# Reshaping a minibinder against a VOC domain protein

The target was a VOC domain-containing protein from Bacillaceae. Its binding site lay mainly along the helical stretch at the end of the chain, together with a nearby strand and loop.

Target sequence: MIKGLYEAHLPVCNLEISIPFYESLGLKLYKRDKDIAFFWIVENESWIGLWEGKEYKVNYHPALRHIAFQVSLHDLENAIHWLKQKGISARKDFGMEPIEPIVFPELAHASVYFNDPDGNSLEFITQLPVGLPKAEKMYLSEWKKQVQASLIDKV

Starting binder: SRWRLTDDGSLLDLEAATSVTVEISDDLTATIELEPSEDGKTAEGTLTWRNSRGREVTFEDDFERVDQ

Predicted structure:
């Protein structure tokens, strides 16, 4: 039945600020209406909607106002630097300083966190080729060392 | 030729090859690529792990040729 995620939405205070921000991430504006802007995530397949409004105040919750963008591992490894070149600081999250991508080994993915101008939570995320069961979150460089150590004998 | 990884001492037997791809499981492959030094006693190399959906990670390491 379900084939994928088609759309997600974020509240924003001012589209004149938000549109250039999301364009700087490389997203293509698909449609702009009076109070709404839509950006392709994957052209012709999925988008995010930015909704401008005076009633956009929502109490903080880690599951609200959060979008994760899928990226390649190569791009994720450079993401903190790439964001800094655009004037965007990666965010501390899960108790870890944003010095490297954070790996969640049981889920076999890696992430970098940051914010948009309105404090919406953004994330770059990539799937890793292999996980480490029952391992705690760690930096990407540590995950690489552990994966190499566990698999090299099988080569 | 047999090579020892500097990082952890693991041994790899690549025979005459400096590049090889090995199927680790149905979903995971490893590719090893070595660039031997001029005297052939050491090499710089990469190990790339790739799954069936195209996700991959590459490790860089140094290698020493093992006598015999």
């Amino acid at each position: 039945m379900i084939k994928g995620l088609y759309e997600a939405h974020l509240p924003v205070c001012n589209l004149e600020i938000s549109i250039p921000f999301y364009e700087s991430l490389g997203l293509k504006l698909y449609k702009r209406d009076k109070d709404i802007a839509f950006f392709w995530i994957v052209e012709n397949e999925s988008w995010i909607g930015l909704w401008e409004g005076k009633e956009y105040k929502v109490n903080y919750h880690p599951a609200l106002r959060h979008i994760a963008f899928q990226v390649s591992l190569h791009d994720l490894e450079n993401a903190i630097h790439w964001l800094k070149q655009k004037g965007i600081s990666a965010r501390k999250d899960f108790g870890m300083e944003p010095i490297e991508p954070i790996v969640f080994p049981e889920l076999a993915h890696a992430s970098v966190y940051f914010n948009d101008p309105d404090g919406n939570s953004l994330e770059f995320i990539t799937q890793l080729p292999v996980g480490l069961p029952k391992a705690e979150k760690m930096y990407l460089s540590e995950w690489k060392k552990q994966v190499q150590a566990s698999l090299i004998d099988k080569v | 030729s047999r090579w020892r990884l500097t990082d952890d001492g693991s041994l790899l037997d690549l025979e005459a090859a400096t590049s090889v791809t090995v199927e680790i499981s149905d979903d995971l492959t490893a590719t090893i690529e070595l660039e031997p030094s001029e005297d052939g006693k050491t090499a710089e190399g990469t190990l790339t792990w790739r799954n069936s959906r195209g996700r991959e990670v590459t490790f860089e390491d140094d290698f020493e040729r093992v006598d015999q």

Every structure and outcome described here was predicted by computer, and none was tested in the lab.

The 68-residue minibinder faced the target with side chains from its six strands. Its Leu5, Leu12, Leu47 and Trp49 gathered around target Ile152, while strand 6 reached from target Gln127 and Pro129 across to Gln148. Throughout, residues numbered above 68 are the target's and the rest are the binder's. In each round, a script made one or more replacements in the parent, meaning the best design so far.

## Round 1: Arg55Ala

Arg55, on strand 6, rested against target Gln127 and Pro129. With Arg55Ala in place, the binder was predicted to outperform the starting design, and it became the parent.

Alanine kept those partners and added Leu128. Binder Ala30, Ile32 and Leu47 also reached target Leu151, although some contacts with Ile152 and Val155 faded. A small side chain may have let the binder settle closer.

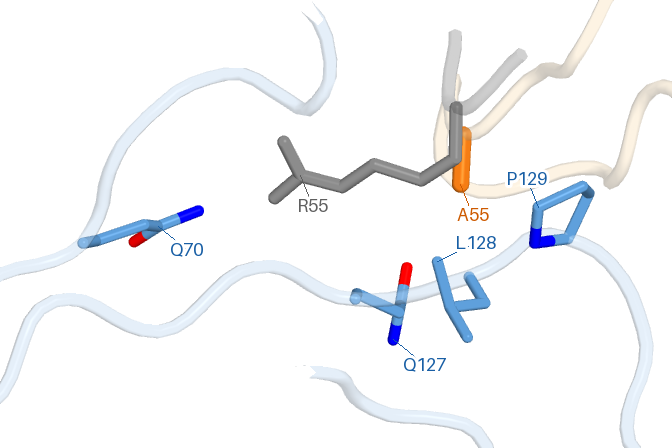
Arg55Ala beside target Gln127, Leu128 and Pro129, with the old side chain gray, the new one orange and target residues blue. Throughout, dashed lines are the polar contacts of just the one model drawn; the text goes by what most predictions agree on, which may be fewer bonds.

## Round 2: Val22Ile

Val22, on strand 3, touched Val155, the target's last residue. With Val22Ile in place, the modelled binder engaged the target less well than the parent did.

Isoleucine only grazed Val155, binder Ile32 lost that residue, and Trp49 lost its hydrogen bond to the backbone of target Val147. Extra bulk on a side chain that branches near the backbone may have fitted awkwardly here.

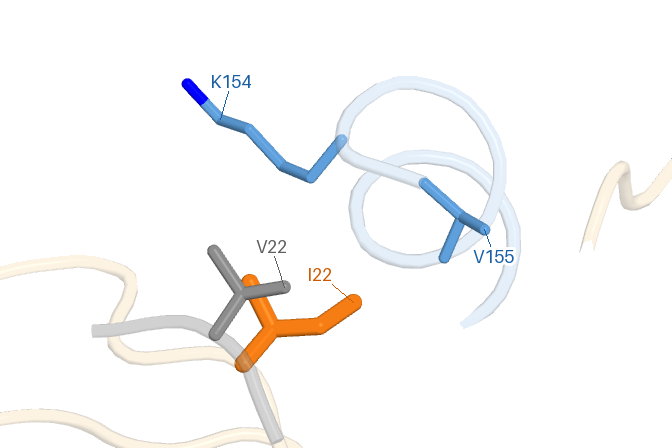
Val22Ile beside target Lys154 and Val155.

## Round 3: Leu11Val

Leu11, on strand 2, had no lasting contact with the target. Introducing Leu11Val lowered the binder's predicted affinity, so leucine stayed.

Valine made no stable contact either. Binder Trp49 picked up target Ile152 and Val155, while Ala30 and Ile32 let go of Leu151. Any effect was probably indirect, perhaps through the binder's own packing.

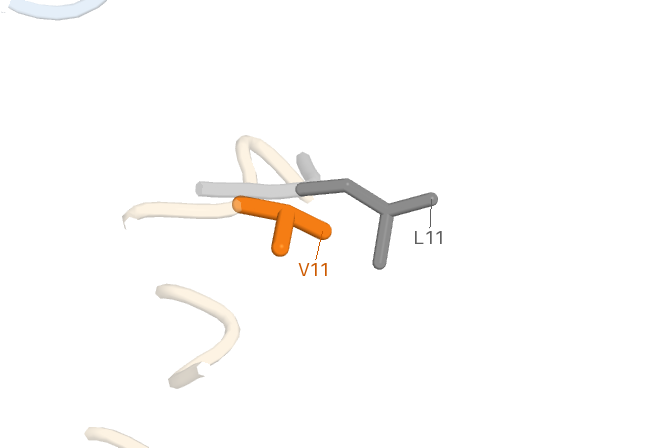
Leu11Val, with no target residue near enough to draw.

## Round 4: Ser10Arg, Asn51Arg and Arg53Asn

Ser10 on strand 2 brushed target Ile152, Asn51 on strand 5 lay against Pro129, and Arg53 in a loop touched Gln127. Against the parent, the combination came out stronger in the prediction, and all three replacements were carried forward.

Arg10 lay along target Ala149 and Ile152 and formed a salt bridge with Asp153. Arg51 added a hydrogen bond to the backbone of Pro129, and Asn53 hydrogen-bonded to Gln127. These polar links plausibly helped, but no single replacement could be credited.

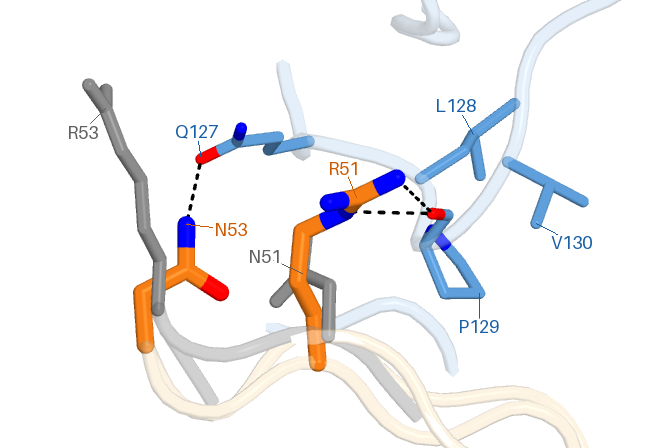
Asn51Arg and Arg53Asn beside target Gln127, Leu128, Pro129 and Val130.

## Round 5: Ala55Phe

Ala55 sat against target Gln127, Leu128 and Pro129. The thing to know about Ala55Phe is that it weakened the computed interaction, so alanine remained.

The ring reached the same residues, but contacts shifted elsewhere: binder Leu28 lost target Val130, and Leu47 lost Ile152. Like the original arginine, phenylalanine may have been too large for the binder to seat well.

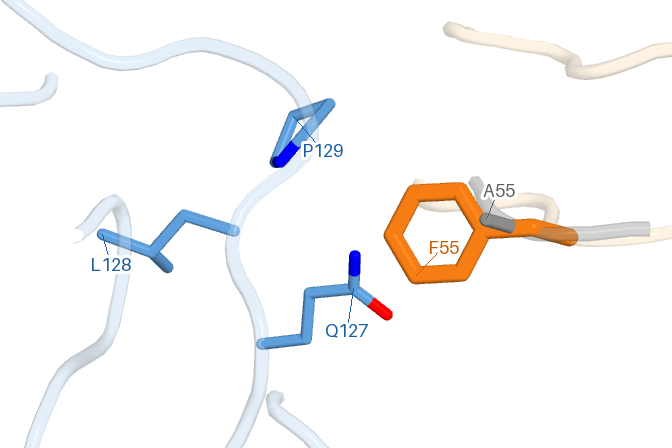
Ala55Phe beside target Gln127, Leu128 and Pro129, with the old binder overlaid on the new pose.

## Round 6: Leu47Glu

Leu47, on strand 5, nestled against target Leu151 and Ile152. With Leu47Glu in place, the binder was predicted to fall far short of the parent.

The complex could not be modelled reliably, leaving no new contacts to interpret. The likely problem was a negative charge placed among hydrophobic side chains, where glutamate would shed water without gaining a polar partner.

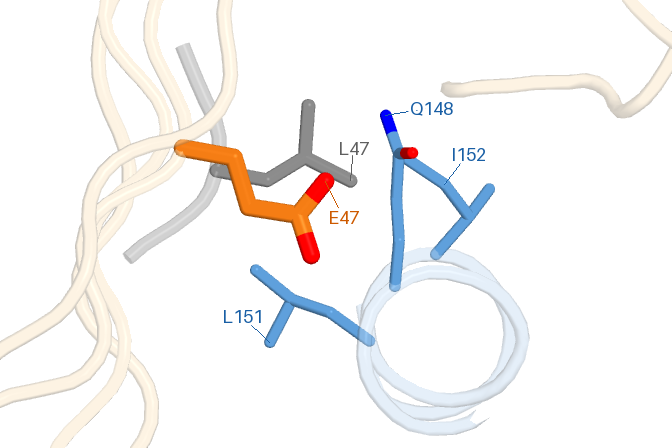
Leu47Glu with target Gln148, Leu151 and Ile152.

## Round 7: Val22Leu

The parent still had Val22 against target Val155. With Val22Leu in place, the target was predicted to be better engaged, and this design became the parent.

Leu22 touched both Lys154 and Val155, and binder Leu12 also reached Val155. Leucine and isoleucine are the same size, so the contrast with round 2 suggested that shape mattered. Branching farther from the backbone may have provided reach without crowding.

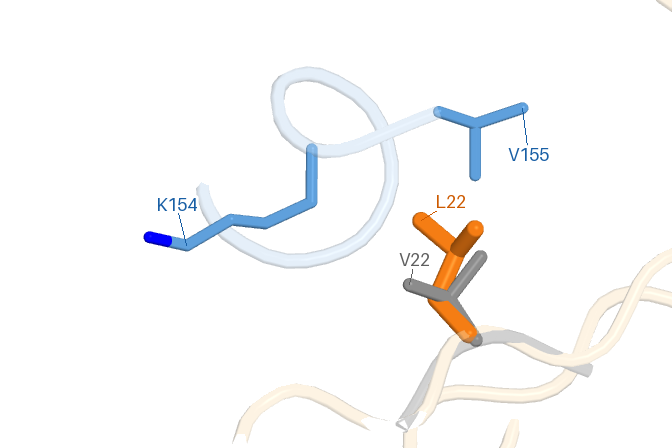
Val22Leu beside target Lys154 and Val155.

## Round 8: Gln68Asn

Gln68, at the binder's tail, had no persistent contact with the target. Introducing Gln68Asn kept the predicted affinity about the same, and the parent was retained.

Asparagine also found no steady partner. Shortening an amide side chain outside the interface probably changed little.

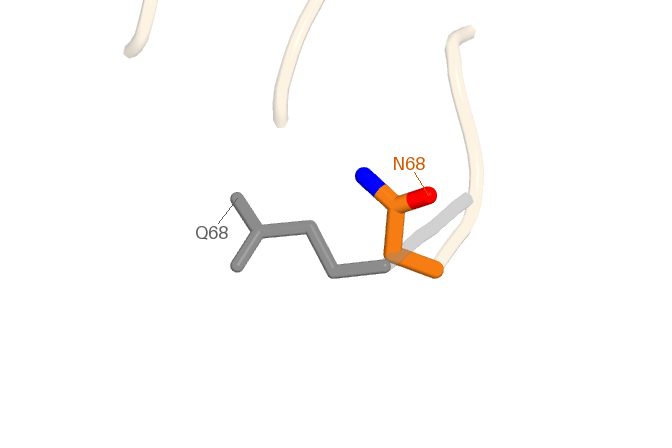
Gln68Asn, with no target residue close enough to show.

## Round 9: Phe59Leu

Phe59, on strand 6, covered Lys144, Val147 and Gln148 on the target helix. Compared with the parent, Phe59Leu gave weaker predicted binding and was dropped.

Leucine held Lys144 and Gln148 but missed Val147, and binder Trp49 lost its hydrogen bond to that residue's backbone. In this parent, the smaller side chain seemed to cover the helix less completely.

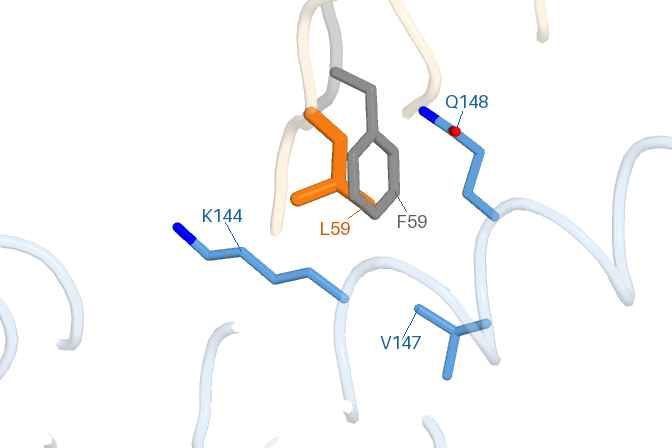
Phe59Leu beside target Lys144, Val147 and Gln148.

## Round 10: Asp13Asn, Arg51Lys and Ala55Leu

Asp13 on strand 2 skimmed target Val155, Arg51 hydrogen-bonded to the Pro129 backbone, and Ala55 touched Gln127, Leu128 and Pro129. The main point about these replacements is that together they weakened the modelled interaction, so none was kept.

Asn13 remained marginal, Lys51 touched Pro129 without the hydrogen bond, and Leu55 lost Leu128. Either the missing bond or the added bulk at position 55 could have hurt, but their effects could not be separated.

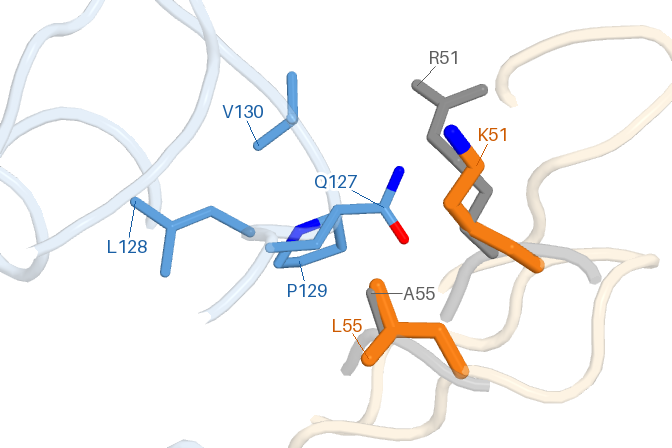
Ala55Leu and Arg51Lys beside target Gln127, Leu128, Pro129 and Val130.

## Round 11: Leu5Asp

Leu5, on strand 1, by now made only glancing contact with target Gln148 and Ile152. With Leu5Asp in place, the binder roughly matched the parent in the prediction, and the parent stayed.

Aspartate still brushed Ile152. Unlike position 47, this spot probably lay near enough to the rim for a charge to remain in water.

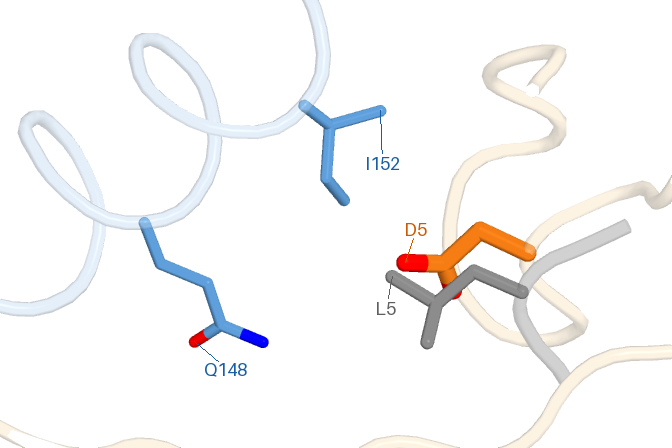
Leu5Asp beside target Gln148 and Ile152.

## Round 12: Asp13Asn, Ala55Thr and Phe59Ser

Asp13 lightly touched target Val155, Ala55 met Gln127 through Pro129, and Phe59 lay over Lys144, Val147 and Gln148. With all three replacements in place, predicted engagement was poorer than the parent's.

Asn13 changed little, and Thr55 lost Gln127. Ser59 hydrogen-bonded to Gln148 but gave up Lys144 and Val147. Reduced coverage of the helix was a plausible cause, though the other replacements may have contributed.

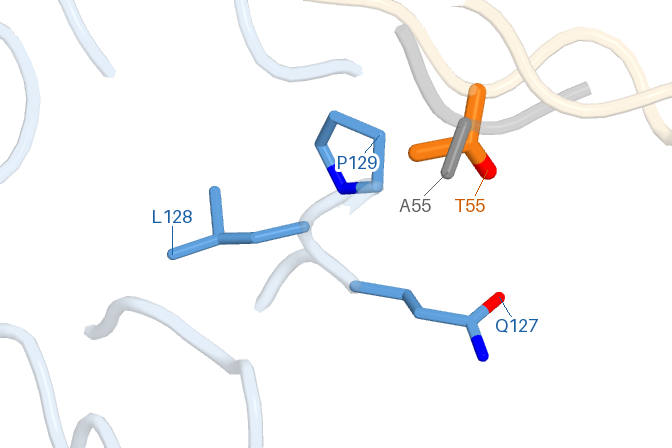
Ala55Thr beside target Gln127, Leu128 and Pro129.

## Round 13: Asp67Pro

Asp67, in the binder's terminal loop, had no regular partner on the target. Introducing Asp67Pro left the expected affinity essentially unchanged, and it was not adopted.

Proline also stayed out of the interface, although binder Ala55 lost target Leu128. The tail apparently tolerated a more restricted backbone.

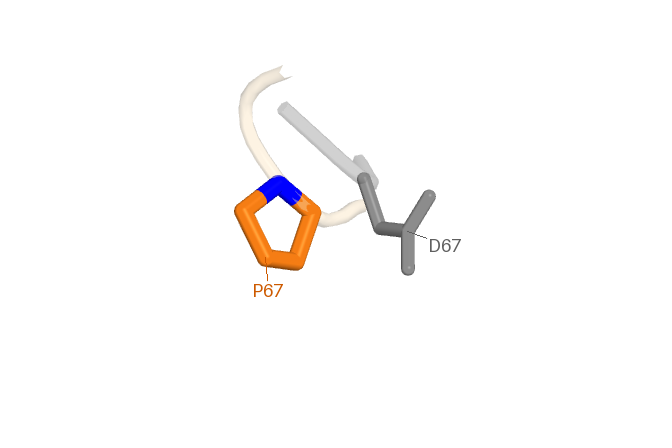
Asp67Pro, with no target residue within drawing distance.

## Round 14: Leu28Met

Leu28, on strand 4, leaned on Val130 in the target's loop. Set against the parent, Leu28Met was predicted to bind far more weakly and was discarded.

Methionine lost Val130 and only grazed Pro129, while binder Ala55 lost target Leu128. Branched leucine may have fitted this loop better than a flexible, unbranched chain, though the contacts did not fully explain so large a drop.

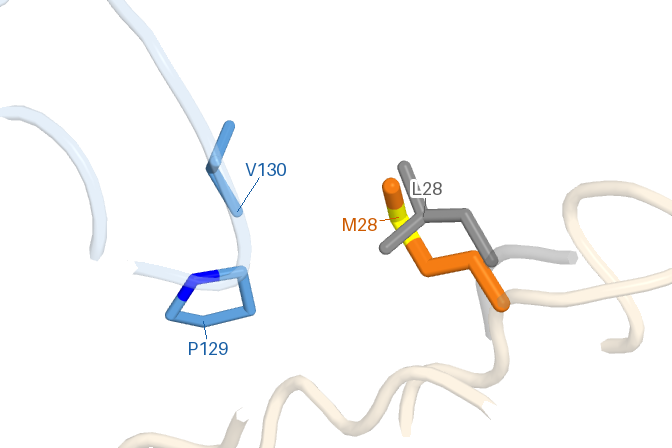
Leu28Met beside target Pro129 and Val130.

## Round 15: Arg51Asp

Arg51 lay against target Pro129 and hydrogen-bonded to its backbone. What stood out about Arg51Asp was that it greatly weakened the predicted interaction, so arginine stayed.

Aspartate had no lasting target contact, and binder Leu28 and Leu22 lost Val130 and Val155, respectively. A short carboxylate cannot donate a hydrogen bond to a backbone carbonyl, so the replacement probably removed an anchor on the loop.

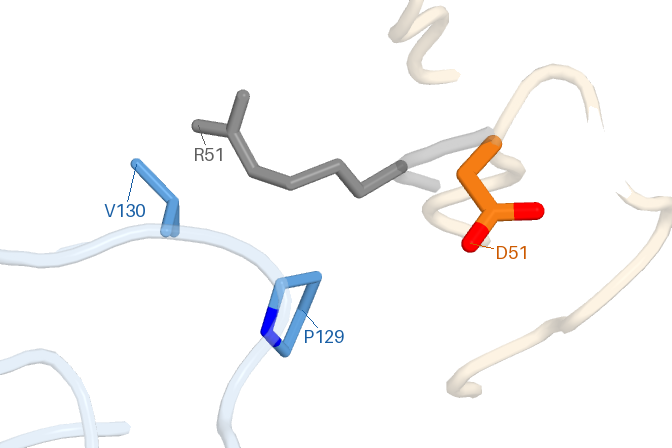
Arg51Asp with target Pro129 and Val130.

## Round 16: Ile32Val

Ile32, on strand 4, touched target Leu151 and Val155. With Ile32Val in place, the binder was computed to outperform the parent, and it took over that role.

Valine kept Val155 but not Leu151, and binder Leu22 and Ile24 lost target Lys154. These losses did not explain the improvement, although trimming the side chain may have eased crowding.

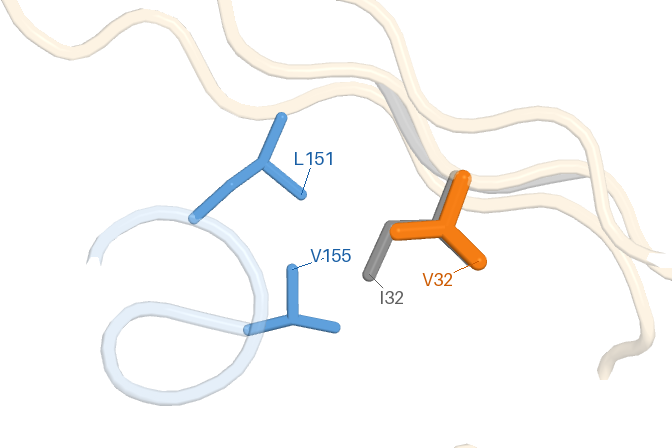
Ile32Val beside target Leu151 and Val155.

## Round 17: Phe59Leu

In the parent carrying Val32, Phe59 still covered target Lys144, Val147 and Gln148. With Phe59Leu in place, the target was predicted to be engaged about as well as before, and phenylalanine was retained.

This time leucine kept Val147 along with the other partners, though binder Val32 lost target Val155. The difference from round 9 suggested that the cost of removing the ring depended on the rest of the interface.

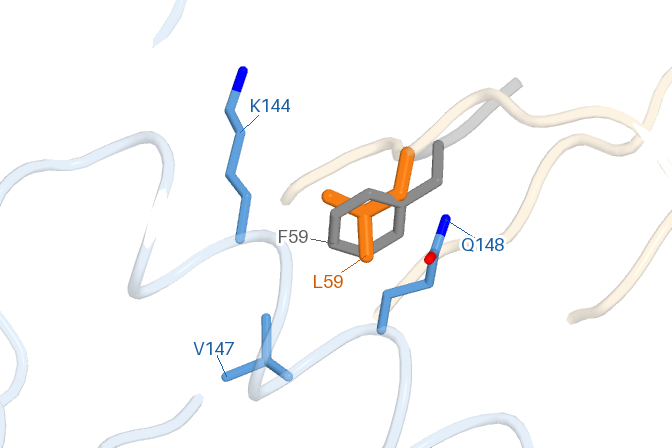
Phe59Leu with target Lys144, Val147 and Gln148.

## What this target wants from a binder

The best design came from round 16 and carried Ser10Arg, Val22Leu, Ile32Val, Asn51Arg, Arg53Asn and Arg55Ala. It was predicted to be far better than the start, with a confidently modelled interface.

Final binder: SRWRLTDDGRLLDLEAATSVTLEISDDLTATVELEPSEDGKTAEGTLTWRRSNGAEVTFEDDFERVDQ

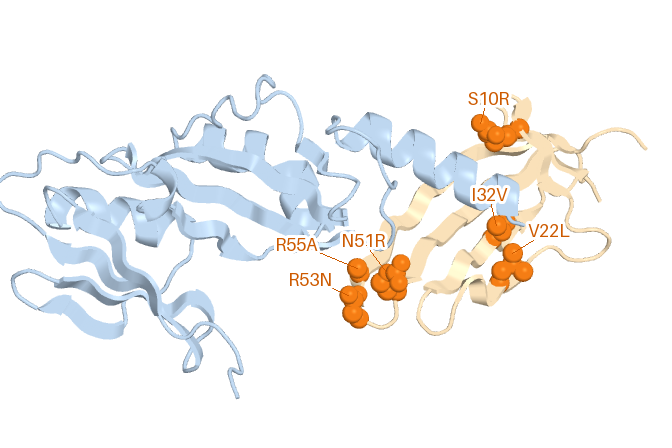
The final complex, with the target pale blue, the binder pale orange and side chains that differ from the start as orange spheres.

The predictions favored a hydrophobic surface around target Leu151, Ile152 and Val155, supplied by binder Leu12, Leu22, Ala30, Val32 and Leu47. Shape appeared to matter, with leucine preferred at position 22 and valine over isoleucine at 32. At the edge, Arg10 paired with target Asp153, though it was never tested alone.

Binder Trp49 bridged the target's loop and helix and hydrogen-bonded to the Val147 backbone. Val57 touched target Leu73, Pro129 and Trp143, and Asp61 hydrogen-bonded to Gln148. None of these binder positions was varied, so their importance was inferred from contacts. Position 59 seemed to need a hydrophobic side chain reaching target Val147, which phenylalanine did more consistently than leucine.

Along target Gln127 to Val130, the predictions favored a small alanine at binder position 55, leucine at 28, and arginine, a long hydrogen bond donor, at 51. They argued against bulk at 55, and most strongly against methionine at 28 or an acidic side chain at 47 or 51.